User: The target is the DUF1492 domain-containing protein from Absicoccus.

Target sequence: MDAKEYLRGIRKISYQIKEKREEIATLQAQIEGGSIGFESDGTQSGHTDTERNAHMIMDLTALKDELDHQSDMLILAMEKAIRLIAQMDDPLSQSILRLRYVRFESWESISTDLNYSVRHVHRLHAIALGEFQRILDKM

Starting minibinder: MKTKAEKIIELLEIGLRLAAEVDNPEFQELAAYRISKLFKKRPGNFKNFSGEELRRMRKIASEAVRIAEEKE

Reply: All structures and binding effects here are predicted by computation rather than measured.

User: The first variant has glutamate in place of the binder's Arg17, which salt-bridges target Glu79, and serine in place of Asn24, which hydrogen-bonds to target Val102's backbone and touches Arg103 and Phe104. How does recognition change?

Reply: Predicted recognition worsens sharply, with no reliable bound structure. Glutamate may repel target Glu79, and serine may be too short for the hydrogen bond. Either could be responsible.

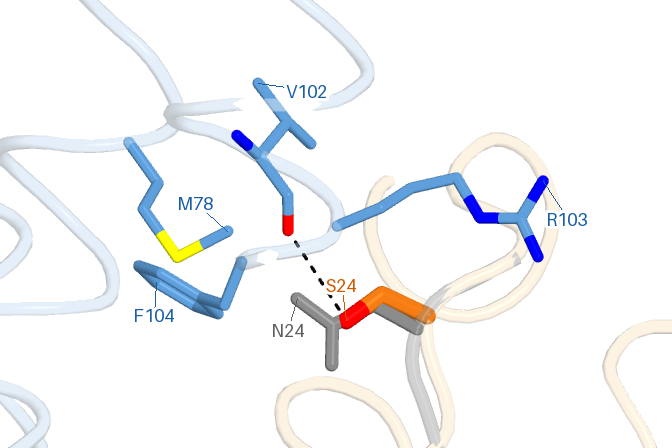
Serine in place of Asn24 near target Val102, Arg103 and Phe104, with the old side chain gray, the new one orange and target residues blue. In every panel, a dashed line is a polar contact in that particular model; the description keeps to bonds found in a majority of the models.

User: Binder Arg34 touches target Asp68 and salt-bridges Asp72. With tyrosine in its place, how does the variant compare with the starting design?

Reply: It is predicted to bind far worse and has no dependable pose. This acidic patch probably needs the positive charge that tyrosine lacks.

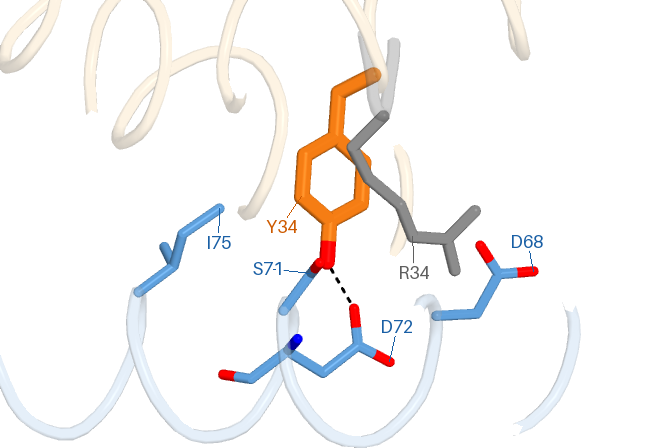
Tyrosine in place of Arg34, near target Asp68, Ser71, Asp72 and Ile75.

User: Is binding better with glutamate in place of binder Tyr33, which rests against target Leu67?

Reply: Not better; it is predicted to be about the same, so the starting design stays. Glu33 salt-bridges target Arg21, but binder Glu29 loses its own bridge there, suggesting a simple exchange of partners.

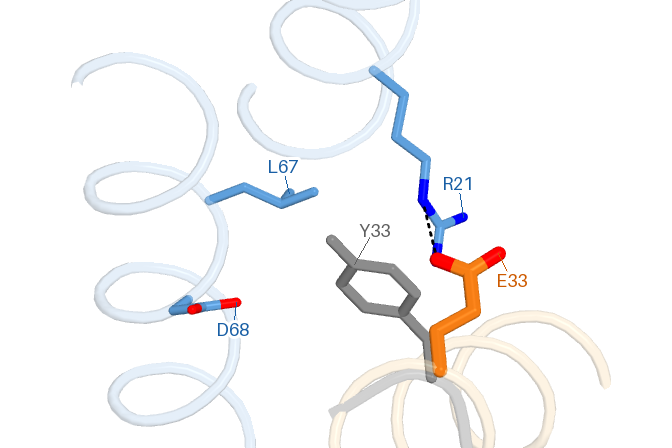
Glutamate in place of Tyr33, near target Arg21, Leu67 and Asp68.

User: Binder Leu18 contacts target Met78 and Glu79, and binder Val22 contacts target Val102. True or false: valine in place of Leu18 with tyrosine in place of Val22 changes binding very little.

Reply: False; predicted binding deteriorates greatly, leaving the complex uncertain. Valine may fall short of target Met78, or tyrosine may crowd the binder's loop.

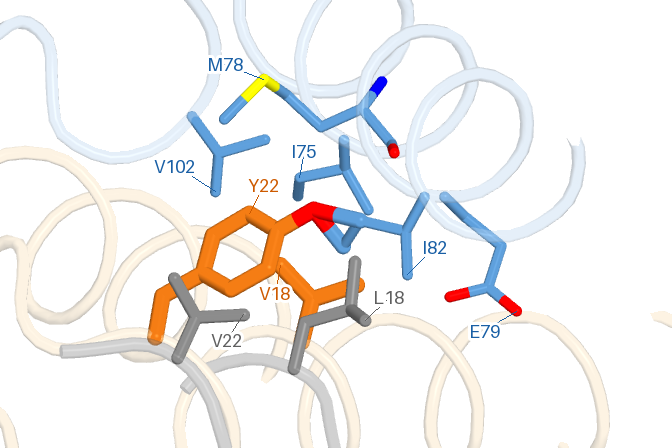
Valine in place of Leu18 and tyrosine in place of Val22, near target Met78, Glu79, Ile82 and Val102.

User: Binder Leu11 lies against target Asp72, Ile75 and Leu76, while binder Ala19, Ala31 and Arg42 make no steady contact. What follows from glutamate in place of Leu11, valine in place of Ala19, leucine in place of Ala31 and methionine in place of Arg42?

Reply: Modelled binding becomes much weaker, with no convincing pose. Glu11 is a plausible cause, bringing negative charge to hydrophobic residues and an aspartate, but the other substitutions may contribute.

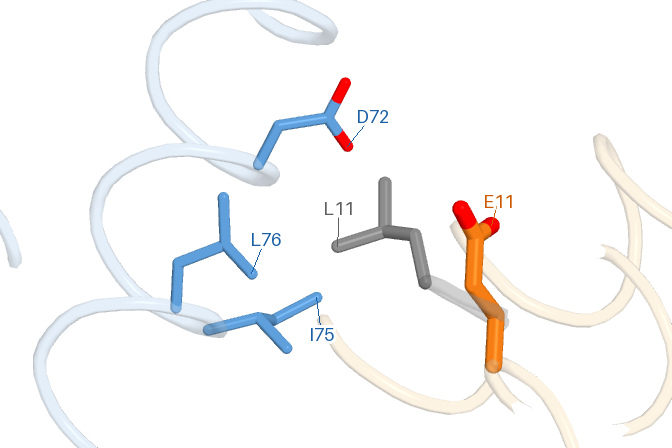
Glutamate in place of Leu11, near target Asp72, Ile75 and Leu76.

User: Rate tyrosine in place of binder Leu18, beside target Met78 and Glu79, together with glutamine in place of Glu29, which salt-bridges target Arg21.

Reply: Very harmful, most likely; the prediction finds no trustworthy complex. Since the earlier Glu33 variant tolerates losing Glu29's bridge, albeit with a replacement, a poorly fitting Tyr18 seems the likelier cause.

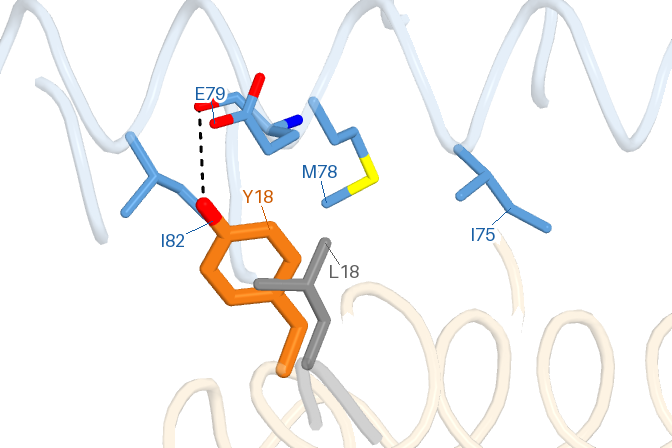
Tyrosine in place of Leu18, near target Ile75, Met78, Glu79 and Ile82.

User: How does isoleucine in place of binder Leu11, against target Asp72, Ile75 and Leu76, alter recognition?

Reply: Predicted recognition improves, making this the best design so far. Ile11 touches the same residues, so the contacts don't explain the gain; its shape may simply fit better.

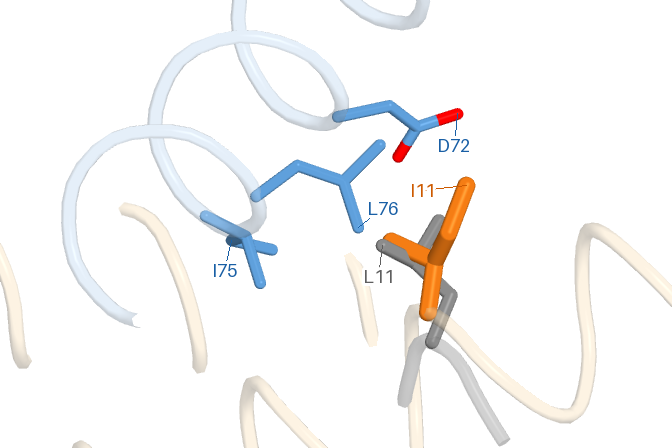
Isoleucine in place of Leu11, near target Asp72, Ile75 and Leu76.

User: The next variant has valine in place of that Ile11, alanine in place of Ile14, glutamine in place of Asn24 and proline in place of Ser62. Binder Ile14 touches target Ile75 and Glu79, Asn24 bonds to target Val102, and Ser62 has no steady contact. How does it compare with the best design so far?

Reply: It is expected to bind far worse, and its placement is unresolved. Smaller side chains may leave gaps, glutamine may misplace the hydrogen bond, and proline may disrupt the binder's third helix.

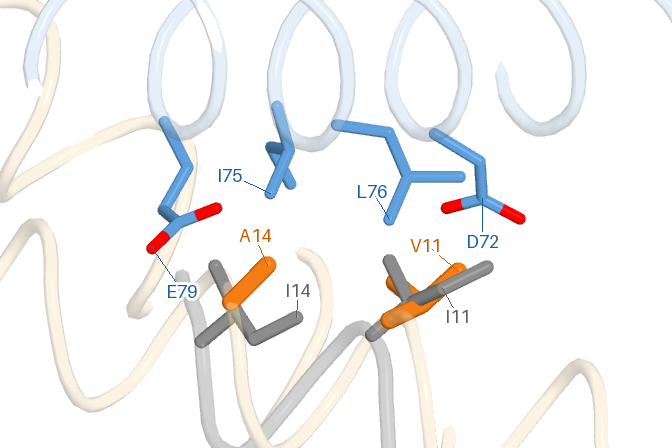
Valine in place of Ile11 and alanine in place of Ile14, near target Asp72, Ile75, Leu76 and Glu79.

User: Is binding better with just phenylalanine in place of binder Asn24, the loop residue bonded to target Val102?

Reply: No, it is predicted to be far worse. Phe24 packs against target Met78 and Phe104 but cannot make asparagine's hydrogen bond, and binder Asp23 loses its backbone hydrogen bond to target Arg103. This loop seems to need precise polar contacts more than bulk.

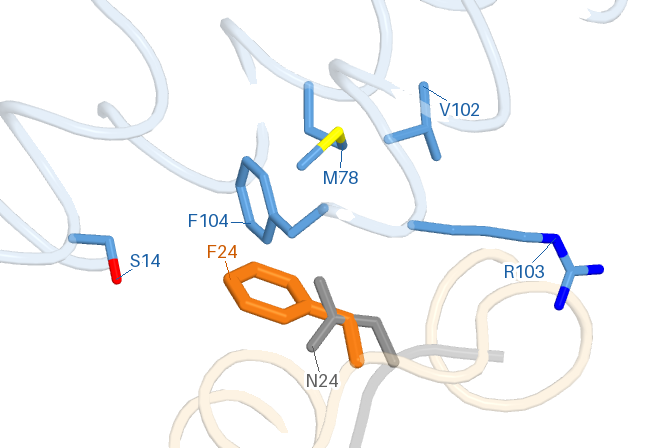
Phenylalanine in place of Asn24, near target Met78, Val102, Arg103 and Phe104.

User: Binder Glu26 salt-bridges target Lys18 and touches Phe104, while binder Arg34 meets target Asp68 and Asp72. True or false: aspartate in place of Glu26 with leucine in place of Arg34 changes binding very little.

Reply: False; computed binding deteriorates severely, and no credible pose emerges. Losing Arg34's charge could suffice, though the shorter aspartate may also miss target Lys18.

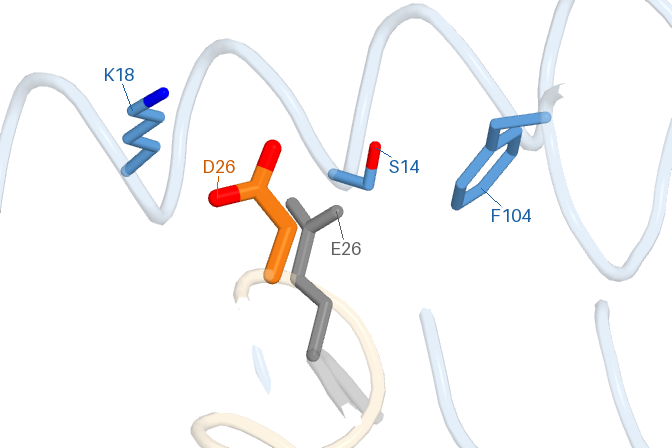
Aspartate in place of Glu26, near target Ser14, Lys18 and Phe104.

User: Binder Phe27 packs against target Leu74, Ile75 and Met78, and binder Tyr33 against target Leu67. What is the consequence of isoleucine in place of Phe27 and arginine in place of Tyr33?

Reply: Predicted binding becomes stronger, and both substitutions join the best design so far. Ile27 touches target Leu74, Met78 and Phe104, while binder Leu18 and Leu30 now reach target Ile75. Arg33 sits against the like-charged target Arg21, so repacking around the smaller Ile27 is the more plausible explanation, though neither substitution is tested alone.

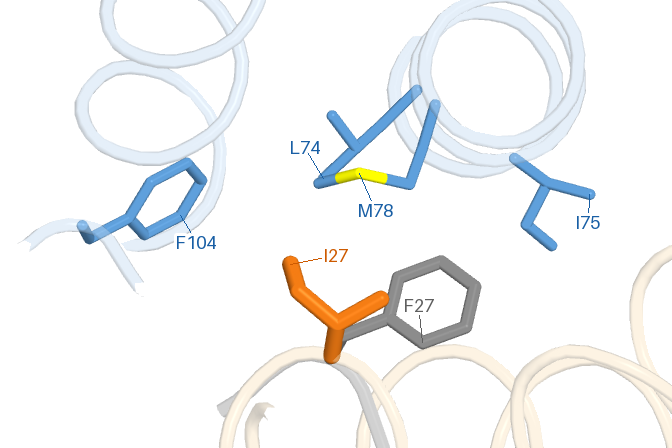
Isoleucine in place of Phe27, near target Leu74, Ile75, Met78 and Phe104.

User: Rate alanine in place of binder Leu18, glutamate in place of Asp23, valine in place of Ala31 and glutamine in place of Arg34. Leu18 contacts target Ile75 and Met78, Asp23 salt-bridges target Arg103, Ala31 grazes target Ile75, and Arg34 now bridges target Asp68 and Asp72.

Reply: Strongly harmful, most likely, with no well-defined complex predicted. Removing Leu18's bulk and Arg34's charge probably weakens both hydrophobic and ionic anchoring, but individual effects cannot be separated.

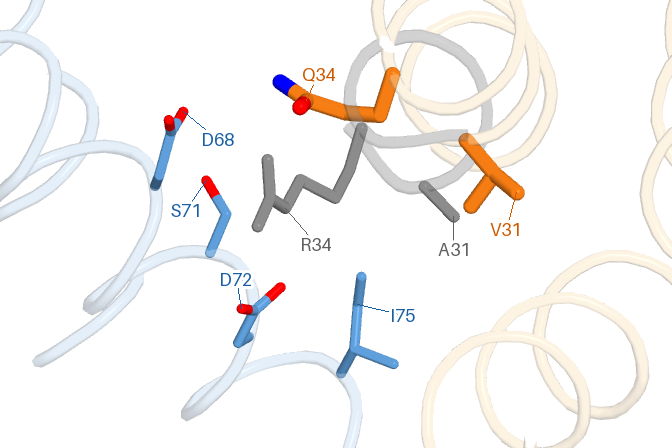
Glutamine in place of Arg34 and valine in place of Ala31, laid onto the earlier design's pose near target Asp68, Asp72 and Ile75.

User: How does recognition respond to glutamine in place of Glu72, the binder's last residue, which has no steady target contact?

Reply: Predicted recognition is essentially unchanged, and the substitution is not kept. Gln72 also stays clear of the target, which probably explains the indifference.

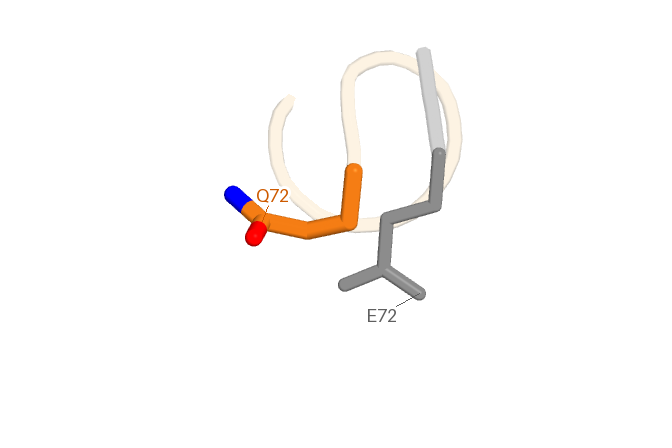
Glutamine in place of binder Glu72, with the old binder laid onto the new pose and no target residue close enough to draw.

User: Binder Ile27 touches target Leu74, Met78 and Phe104, and binder Arg34 pairs with target Asp68 and Asp72. With leucine in place of each, how does the variant compare with the best design so far?

Reply: It is predicted to bind far worse, without a settled pose. That fits the apparent need for Arg34's charge and says little about Leu27.

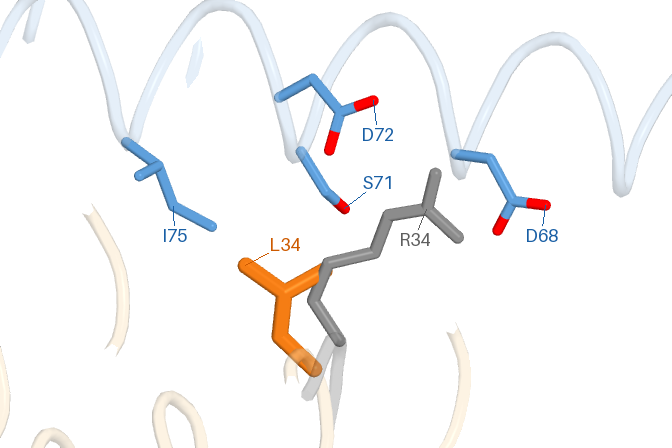
Leucine in place of Arg34, laid onto the earlier design's pose near target Asp68, Asp72 and Ile75.

User: Is binding better with methionine in place of binder Leu12, valine in place of Ile14, glutamate in place of Lys41 and alanine in place of Ser62? Only Ile14 steadily touches the target, at Ile75 and Glu79.

Reply: Better, yes, in the prediction, so this becomes the best design so far. Val14 keeps those contacts and adds target Leu76, while binder Leu18 regains target Glu79. The other new residues make no steady contact. The helix may sit more snugly, though effects on the binder's own fold are also possible.

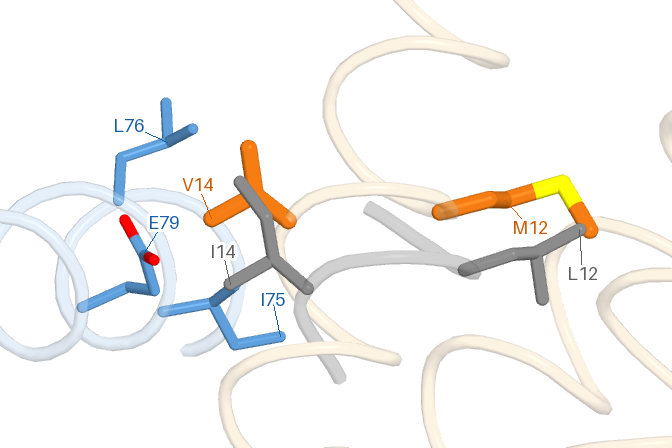
Valine in place of Ile14 and methionine in place of Leu12, near target Ile75, Leu76 and Glu79.

User: Binder Ile11 now touches only target Asp72, and binder Pro43 has no steady contact. True or false: phenylalanine in place of Ile11 with leucine in place of Pro43 changes binding very little.

Reply: False; predicted binding improves, and both are kept. Phe11 reaches target Ile75 and Leu76 as well as Asp72, suggesting that its ring covers this patch more fully. Leu43 makes no steady contact but could help indirectly.

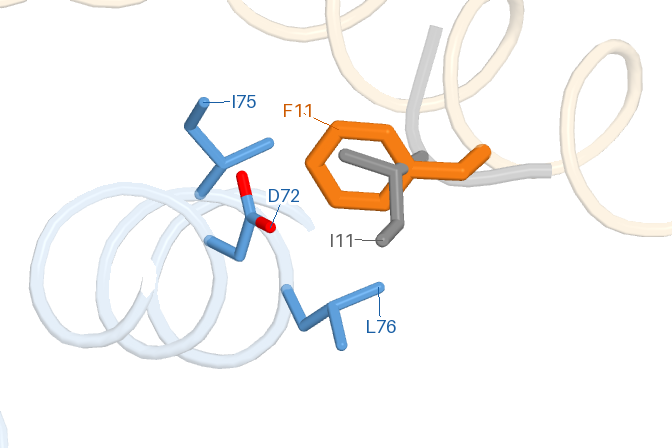
Phenylalanine in place of Ile11, near target Asp72, Ile75 and Leu76.

User: Which design is best overall, and what does this target want from a binder?

Reply: That last variant is best, predicted to bind far better than the starting design, with a confidently modelled interface.

Final sequence: MKTKAEKIIEFMEVGLRLAAEVDNPEIQELAARRISKLFKERLGNFKNFSGEELRRMRKIAAEAVRIAEEKE

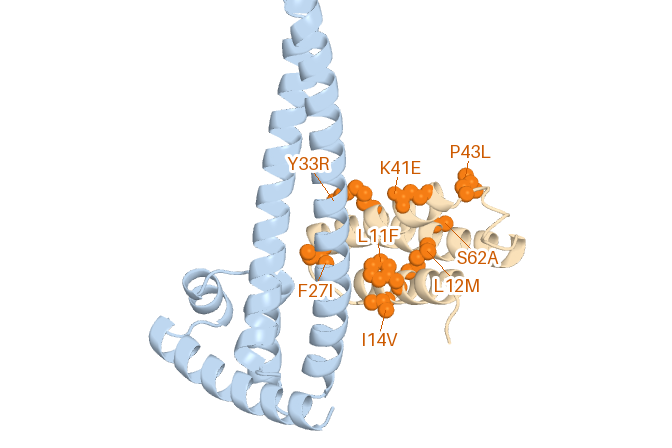
The final complex, with the target pale blue, the binder pale orange and side chains that differ from the start as orange spheres.

The predictions favor hydrophobic binder side chains over the target's Ile75, Leu76 and Met78: isoleucine or phenylalanine at 11, leucine at 18 and 30, and isoleucine at 27. Evidence for Phe11, Ile27 and the neighbouring Val14 comes only from combined substitutions.

Around that patch, they favor binder Arg34 pairing with target Asp68 and Asp72, and binder Asn24 hydrogen-bonding to target Val102's backbone. These have the clearest support, since a single substitution at either is very damaging in the models. Binder Arg17, Asp23 and Lys37 add salt bridges to target Glu79, Arg103 and Asp68, respectively. Binder position 33 appears to tolerate either charge.

The predictions argue against uncharged residues at binder position 34 and against replacing Asn24. Less certainly, they discourage acidic residues at 11 or 17 and either shrinking or enlarging Leu18.